Substitutions in a minibinder against a bacterial EthD domain-containing protein

Target sequence: MFTIRATYIPKDDMYFDKEYYVTHHLPLAKKLLSGHVNYIKLYAEFGTRVMMSENEFRSPGVFVLLVNSKTDVDDFNAFRTSDDVKPLRDDIKNYTNCVPEWTVAEVVM

Starting minibinder sequence: QETRYKGADDPAAARMAAHLAPILARLGLEVVRPAPVDPRLEEAARRAERRRPIARIPGAGILLYLDPSGRYLYVANLDTNVVFIYEVRRR

Here is the predicted structure of the unmutated complex.
Amino acid sequence: MFTIRATYIPKDDMYFDKEYYVTHHLPLAKKLLSGHVNYIKLYAEFGTRVMMSENEFRSPGVFVLLVNSKTDVDDFNAFRTSDDVKPLRDDIKNYTNCVPEWTVAEVVM
Amino acid sequence: QETRYKGADDPAAARMAAHLAPILARLGLEVVRPAPVDPRLEEAARRAERRRPIARIPGAGILLYLDPSGRYLYVANLDTNVVFIYEVRRR
């Protein structure tokens, strides 16, 4: 299993509209991905901070996909680099001015 | 990290003001300029932050405080610990 993450990088003039993200962007992502990527779980995390340094803010938002195989990771990368991602990419300005860092990790359970 | 007060010395203040302009217009406010921040304005911002904000940006962790004079706006981001200070006027 693998997690695919988009971690939005903070900056001084950042905004991140969690309410818009939850009510508009995530539903749009679920709709568009269902035709392109098989995923186990899709969720988001908000207000990521270092636990031992409680004031160190790390990210206003993180998008997470849990997928079954490396093939599913490849399918997501194909979707993300295709024209089919355009409605999601065009929607970003409606909730944030931050840029995400994309990462993948293997999950062992 | 401690609260950082920013205004005319930081181009991020102008970018934030541009983002907030539609919300401020609905509140009857217009940004004149990012303020030249000094210790007196920082203290005034801390005092204003102890009062009720005039608005919050839904979902964004941003609170708007108006100075009692009505001439300064303090835009606090609870996540970054940055407070932008603006000279404003009523419209």

All structures and effects on binding described here were computed, and none was measured.

Mutant 1 combined R15K, in the binder's first helix, with F84L, in its sixth strand. Arg15 formed a salt bridge with the target's Asp13, and Phe84 lay against the target's Asp12 and Asp13, neighbors in a loop. The pair was predicted to destabilize the complex greatly, and the starting design remained the parent sequence. No reliable binding mode emerged. Lysine keeps the charge but lacks arginine's broad hydrogen-bonding group, and leucine lacks a flat ring, so either could have loosened the hold on this loop.

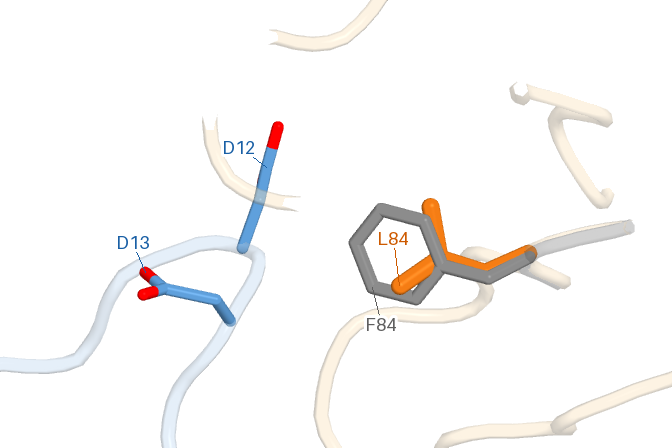
F84L near target Asp12 and Asp13, with the designs superimposed, the old side chain gray, the new one orange and target residues blue. In every panel, a dashed line is a polar contact in that particular model; the discussion ignores those that don't recur across predictions.

Mutant 2 carried M16Q, at a first-helix position where methionine rested against the target's Asp13. A large destabilization was predicted, and the binder could not be placed with confidence. Glutamine is similar in length but ends in a polar amide, which may have been a poor substitute for a flexible, nonpolar surface beside the target loop.

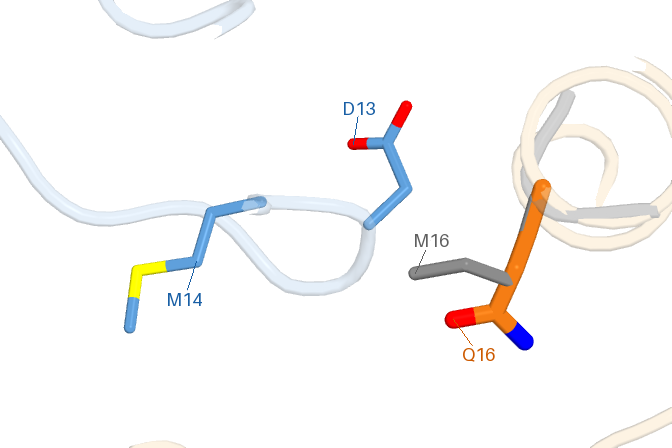
M16Q in superimposed designs, with target Asp13 and Met14.

Mutant 3 introduced H19Q one turn farther along the helix, where histidine contacted the target's Tyr15. This was predicted to destabilize the complex severely. Its binding geometry was uncertain, leaving no new contacts to assess. Glutamine can donate and accept hydrogen bonds as histidine does, so polarity alone was apparently insufficient, and the shape of the ring may have mattered too.

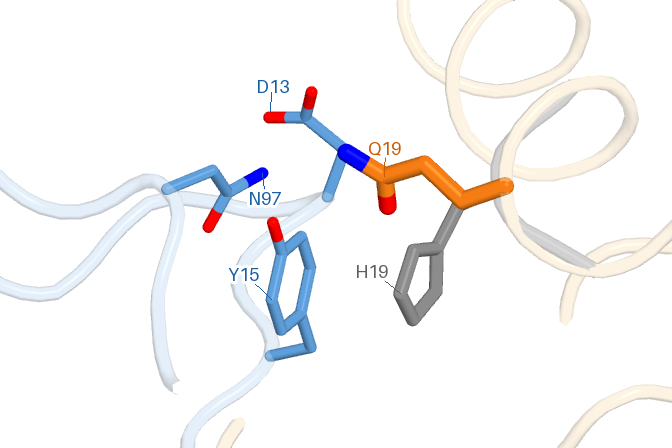
H19Q in superimposed designs, with target Asp13, Tyr15 and Asn97.

Mutant 4 made the substitution D79W in the loop between the binder's fifth and sixth strands. Asp79 paired with the target's Arg49 in a salt bridge and also touched its Phe57. The mutant was predicted to destabilize the complex, and it gave no dependable pose. Tryptophan gave up the charge pair, and its bulky double ring perhaps found no fit that repaid the loss.

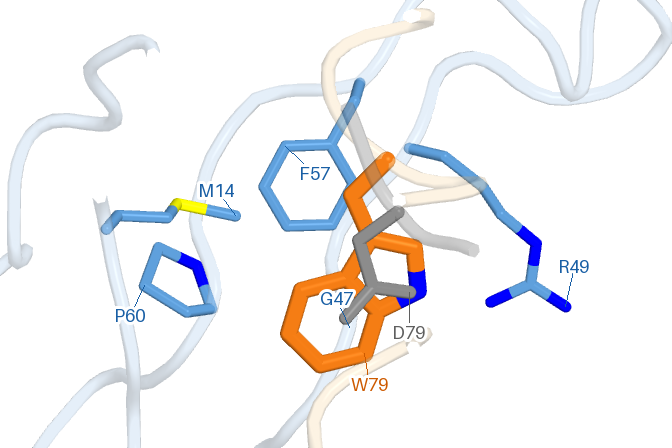
D79W with target Met14, Gly47, Arg49, Phe57 and Pro60.

Mutant 5 carried R4A in the binder's first strand, where arginine made a salt bridge to the target's Asp12. The predicted result was a much less stable complex, with no well-defined arrangement of the two chains. Alanine has neither the reach nor the charge to engage a carboxylate, which suggested that this bridge helped anchor the binder.

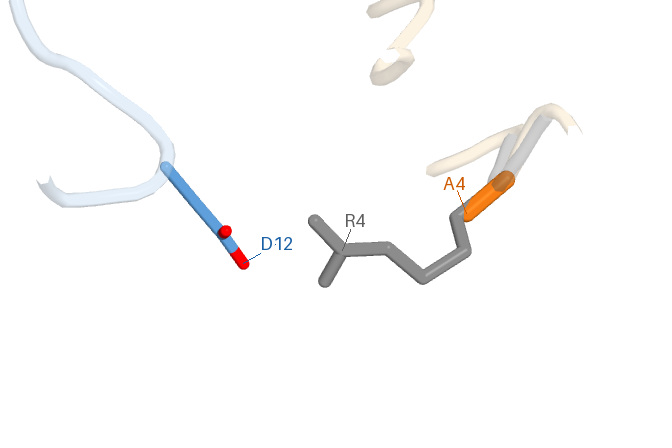
R4A in superimposed designs, with target Asp12.

Mutant 6 introduced I62L in the fourth strand, at a residue that only grazed the target's Met14 and Tyr15. The substitution was predicted to destabilize the complex, and the pose became uncertain. Such faint contacts did not explain the result. One possibility is that isoleucine, which branches close to the backbone and suits strands, supported the local structure better than leucine.

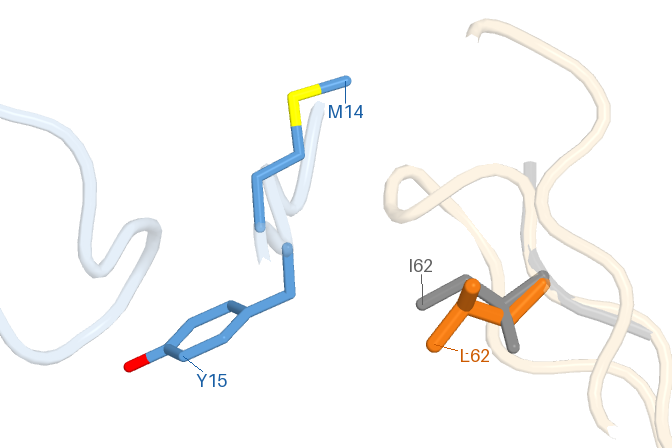
I62L with target Met14 and Tyr15.

Mutant 7 tested H19I, again replacing the binder histidine that lay against the target's Tyr15. The complex was predicted to be strongly destabilized, and no trustworthy contacts could be assigned. Isoleucine offers a nonpolar surface but no ring or side-chain hydrogen bonds. Taken with the glutamine mutant, this suggested that the position depended on histidine's combination of flat shape and polar atoms.

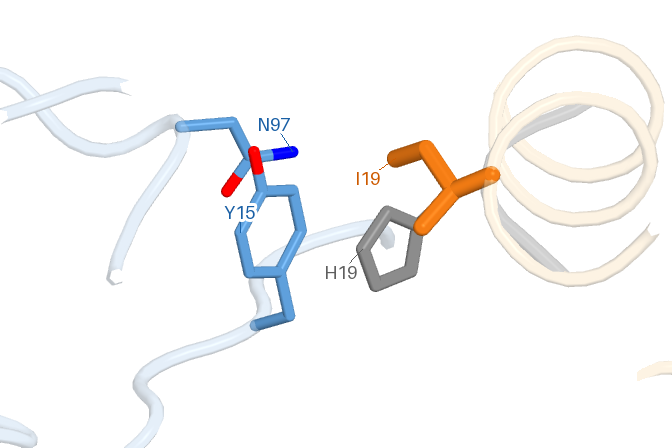
H19I in superimposed designs, with target Tyr15 and Asn97.

Mutant 8 placed L78W in the binder loop following the fifth strand, where leucine made only marginal contact with the target's Arg49. Destabilization was predicted, without a reliable model of the bound state. The old contact offered little explanation, although the much larger side chain might have disturbed the loop that also carried Asp79.

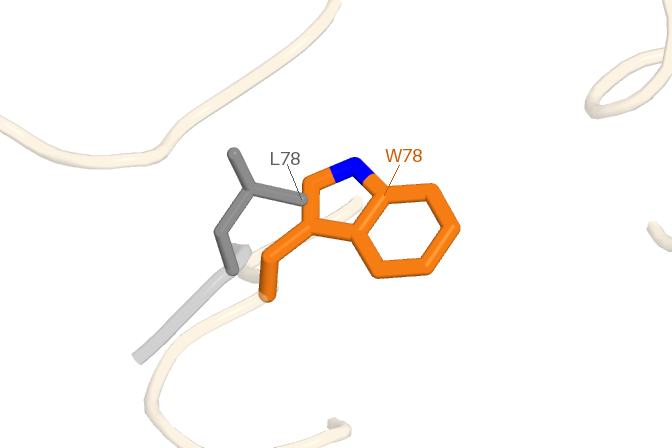
L78W, with no target residue near enough to be drawn.

Mutant 9 carried D79N, at the binder aspartate that bridged to the target's Arg49 and met its Phe57. This mutant was predicted to destabilize the complex, and its placement on the target was unresolved. Asparagine nearly reproduces the shape of aspartate without the charge, so it probably sacrificed the salt bridge while adding no surface in return.

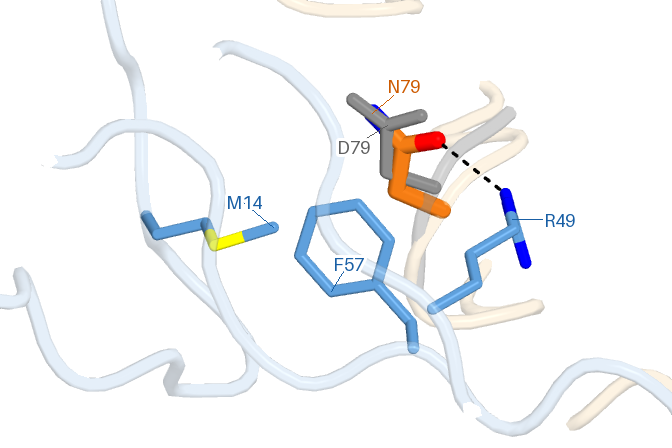
D79N with target Met14, Arg49 and Phe57.

Mutant 10 reversed the charge of the same residue with D79R, at the site of the binder's contacts with target Arg49 and Phe57. The prediction was a less stable complex, with no convincing pose. In the parent's arrangement, the new arginine would have brought positive charge toward Arg49, plausibly turning an attraction into a repulsion.

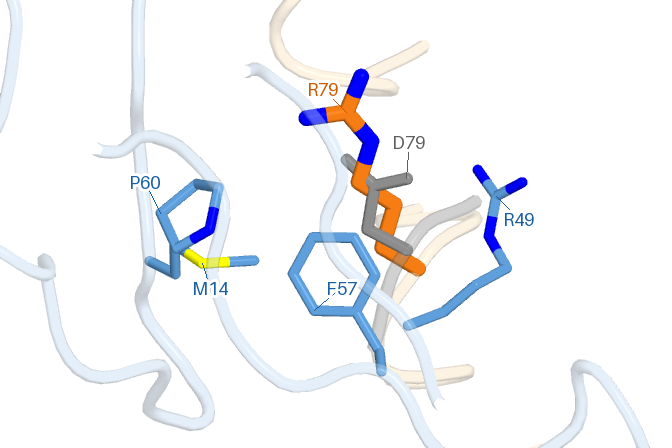
D79R with target Met14, Arg49, Phe57 and Pro60.

Mutant 11 introduced R4E, exchanging the first-strand arginine that paired with the target's Asp12 for an acidic residue. It was predicted to destabilize the complex markedly, and the chains found no clear docking geometry. Glutamate would be expected to repel Asp12. Since alanine had also fared very poorly, losing the arginine was probably damaging even without that repulsion.

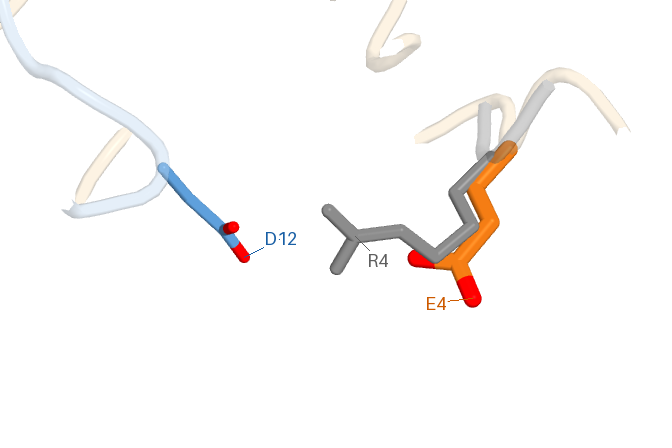
R4E in superimposed designs, with target Asp12.

Mutant 12 carried A25R in the first helix, at an alanine with no persistent contact with the target. The substitution was predicted to stabilize the complex, and this mutant became the parent sequence. Arg25 made no persistent contact either, so direct interactions did not account for the gain. An effect on the helix or on the binder's overall charge was possible but unproven.

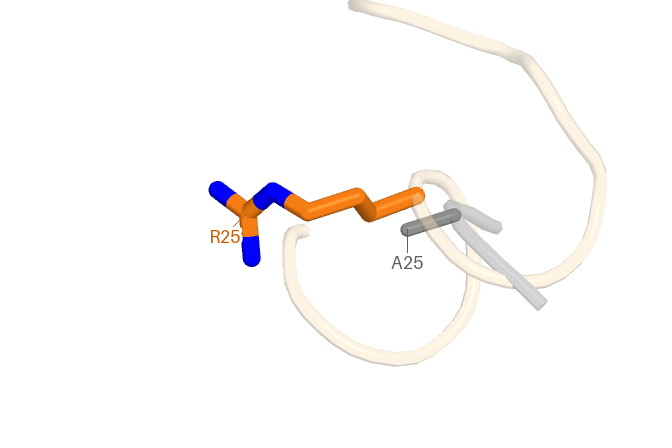
A25R, with no target residue within drawing range.

Mutant 13 added F84Y to that parent, altering the sixth-strand ring that sat against the target's Asp12 and Asp13. A large loss of stability was predicted for the complex, and no reliable pose was obtained. Tyrosine differs only by a hydroxyl group, which may have crowded a closely fitted site or been buried without a suitable partner.

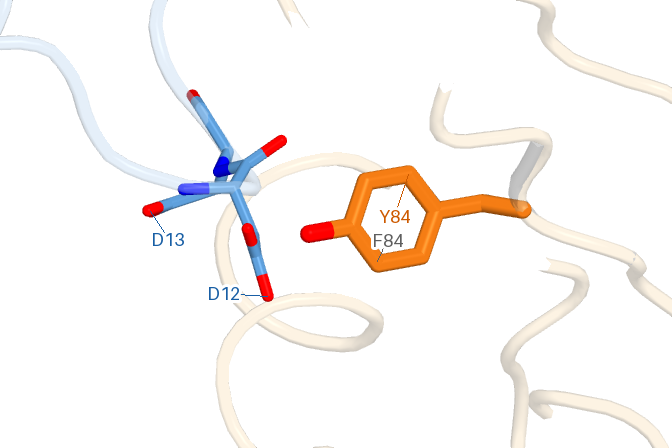
F84Y in superimposed designs, with target Asp12 and Asp13.

Mutant 14 introduced A60G in the binder loop before the fourth strand, where alanine lightly brushed the target's Phe16. This was predicted to stabilize the complex, and it joined A25R in the parent sequence. Gly60 had no lasting contact with the target, and the backbone hydrogen bond between binder Gly59 and target Lys18 disappeared. The contacts therefore did not explain the improvement, though glycine's backbone freedom may have let the loop settle more comfortably.

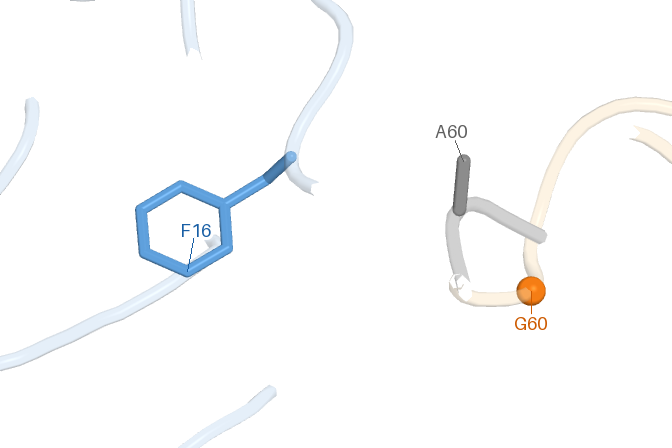
A60G with target Phe16.

Mutant 15 tested F84L alone, replacing the binder phenylalanine beside target Asp12 and Asp13. The complex was predicted to be greatly destabilized, and its geometry was uncertain. Leucine was thus harmful without R15K, at least in this parent, and the effect of R15K itself remained unknown. With both a smaller aliphatic residue and a hydroxylated ring disfavored, the site appeared to need a close match to phenylalanine.

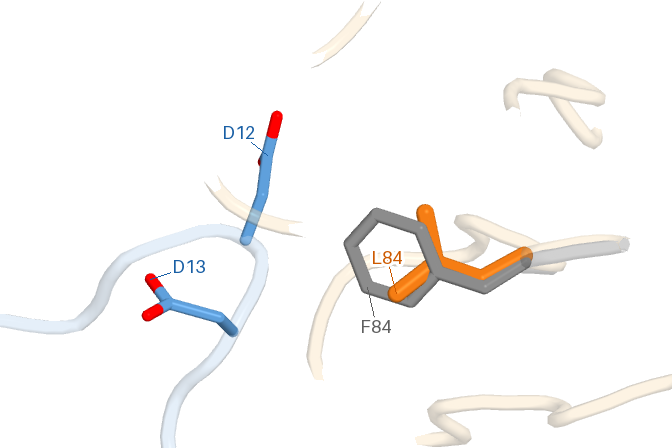
F84L in superimposed designs, with target Asp12 and Asp13.

Mutant 16 combined R4E with F84M. In the parent, Arg4 formed a salt bridge with the target's Asp12, while Phe84 lay against both Asp12 and Asp13. Together the substitutions were predicted to destabilize the complex severely, leaving no credible binding mode. R4E had already been very damaging alone and could have accounted for the result, so little could be concluded about methionine at position 84.

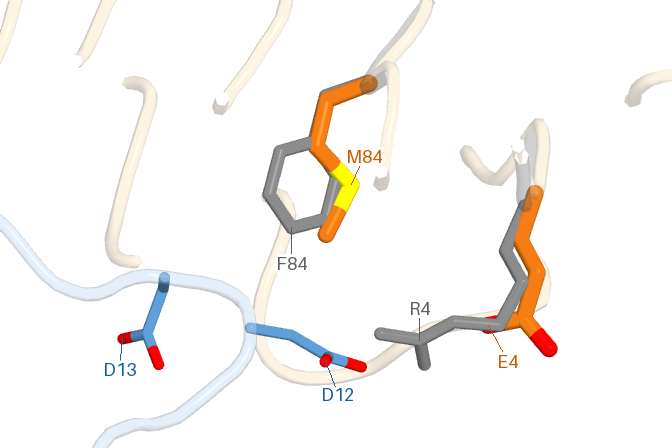
R4E and F84M in superimposed designs, with target Asp12 and Asp13.

Mutant 17 paired P58G and D79Y, in separate binder loops. Pro58 only skimmed the target's Asp17, while Asp79 held the salt bridge to target Arg49 and touched Phe57. The pair was predicted to stabilize the complex greatly, and both substitutions entered the parent sequence. The binder shifted on the target. Tyr79 nestled among target Pro10, Met14, Phe57, Arg58, Ser59 and Pro60, whereas Gly58 made only slight contact with target Met14, Phe16 and Pro60. Binder His19 gained a hydrogen bond to the backbone of target Asp13, binder Gly59 formed a backbone hydrogen bond with target Gly47, and binder Ile62 settled against target Met14. Contacts from binder Thr80 to target Met14 and from binder Phe84 to target Asp13 were lost. A single aromatic ring plausibly suited this partly nonpolar patch well enough to outweigh the lost salt bridge, and replacing a rigid proline with glycine may have allowed the shift. Neither substitution was tested alone, so the credit could not be divided.

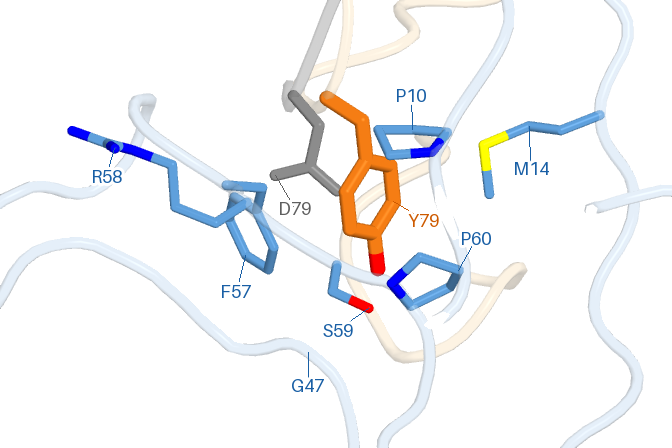
D79Y in superimposed designs, with target Pro10, Met14, Gly47, Phe57, Arg58, Ser59 and Pro60.

Mutant 18 combined R4A with H19F. In the shifted parent, Arg4 still bridged to the target's Asp12, and His19 contacted target Tyr15 while hydrogen bonding to Asn97 and the backbone of Asp13. A large destabilization of the complex was predicted, with no dependable pose, and the parent was retained. Phenylalanine kept a ring but could not make histidine's hydrogen bonds. That may have contributed, although R4A had been very harmful by itself in the starting design.

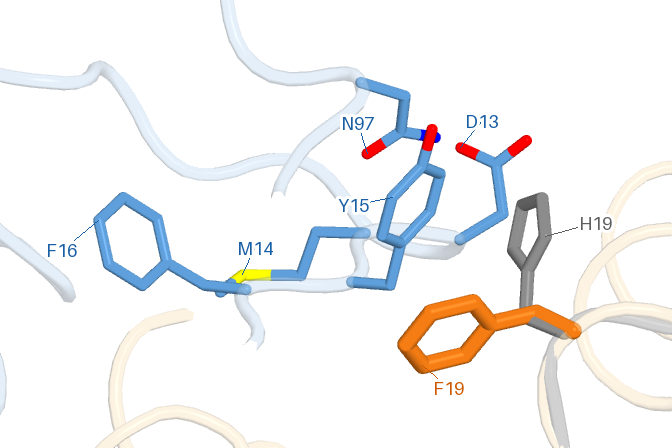
H19F in superimposed designs, with target Asp13, Met14, Tyr15, Phe16 and Asn97.

The best design overall was mutant 17, which carried A25R, P58G, A60G and D79Y. It was predicted to form a much more stable complex than the starting design, and its interface was modelled with confidence.

Final minibinder sequence: QETRYKGADDPAAARMAAHLAPILRRLGLEVVRPAPVDPRLEEAARRAERRRPIARIGGGGILLYLDPSGRYLYVANLYTNVVFIYEVRRR

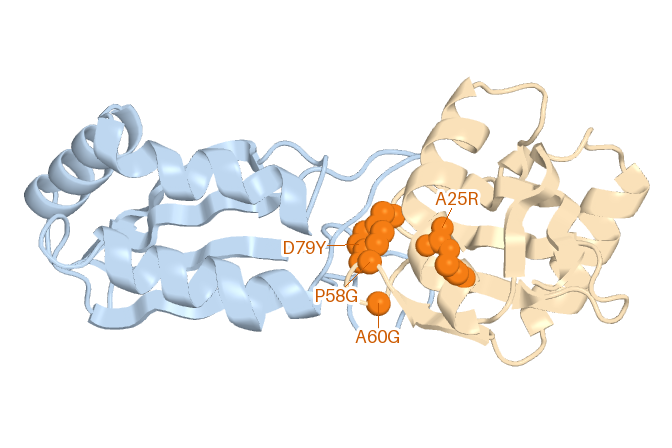
The whole final complex, with the target pale blue, the binder pale orange and the side chains that differ from the start as orange spheres.

The predictions favored a binder that closely surrounded the target loop from Pro10 to Tyr15. Target Asp12 was met by positive side chains at binder positions 4 and 6, a hydrogen bond from Thr80, and the nonpolar surfaces of Val82 and Phe84. Target Asp13 was met by the charge of binder Arg15 and by Ala12 and Met16. Histidine was preferred at binder position 19, probably because it could both lie against target Tyr15 and hydrogen bond to Asn97 and the Asp13 backbone. Of these binder residues, Arg4, Met16, His19 and Phe84 were supported by single substitutions, while the roles of the others rested on the modelled structure.

The predictions also favored filling the patch around target Pro10, Met14 and Phe57 to Pro60 with tyrosine at binder position 79, in combination with glycine at 58. Binder Ile62 contacted target Met14 there, and backbone hydrogen bonds joined binder Gly59 to target Gly47 and binder Leu78 to target Phe57. Glycine at 60 and arginine at 25 were also favored, for reasons the contacts did not reveal.

The changes to avoid, according to these predictions, were removing or reversing the charge at binder position 4, putting glutamine at 16, using glutamine or isoleucine at 19, and replacing Phe84 with even such near relatives as leucine or tyrosine. Leucine at 62, tryptophan at 78, and tryptophan, asparagine or arginine at 79 were less severely disfavored, all in the starting design.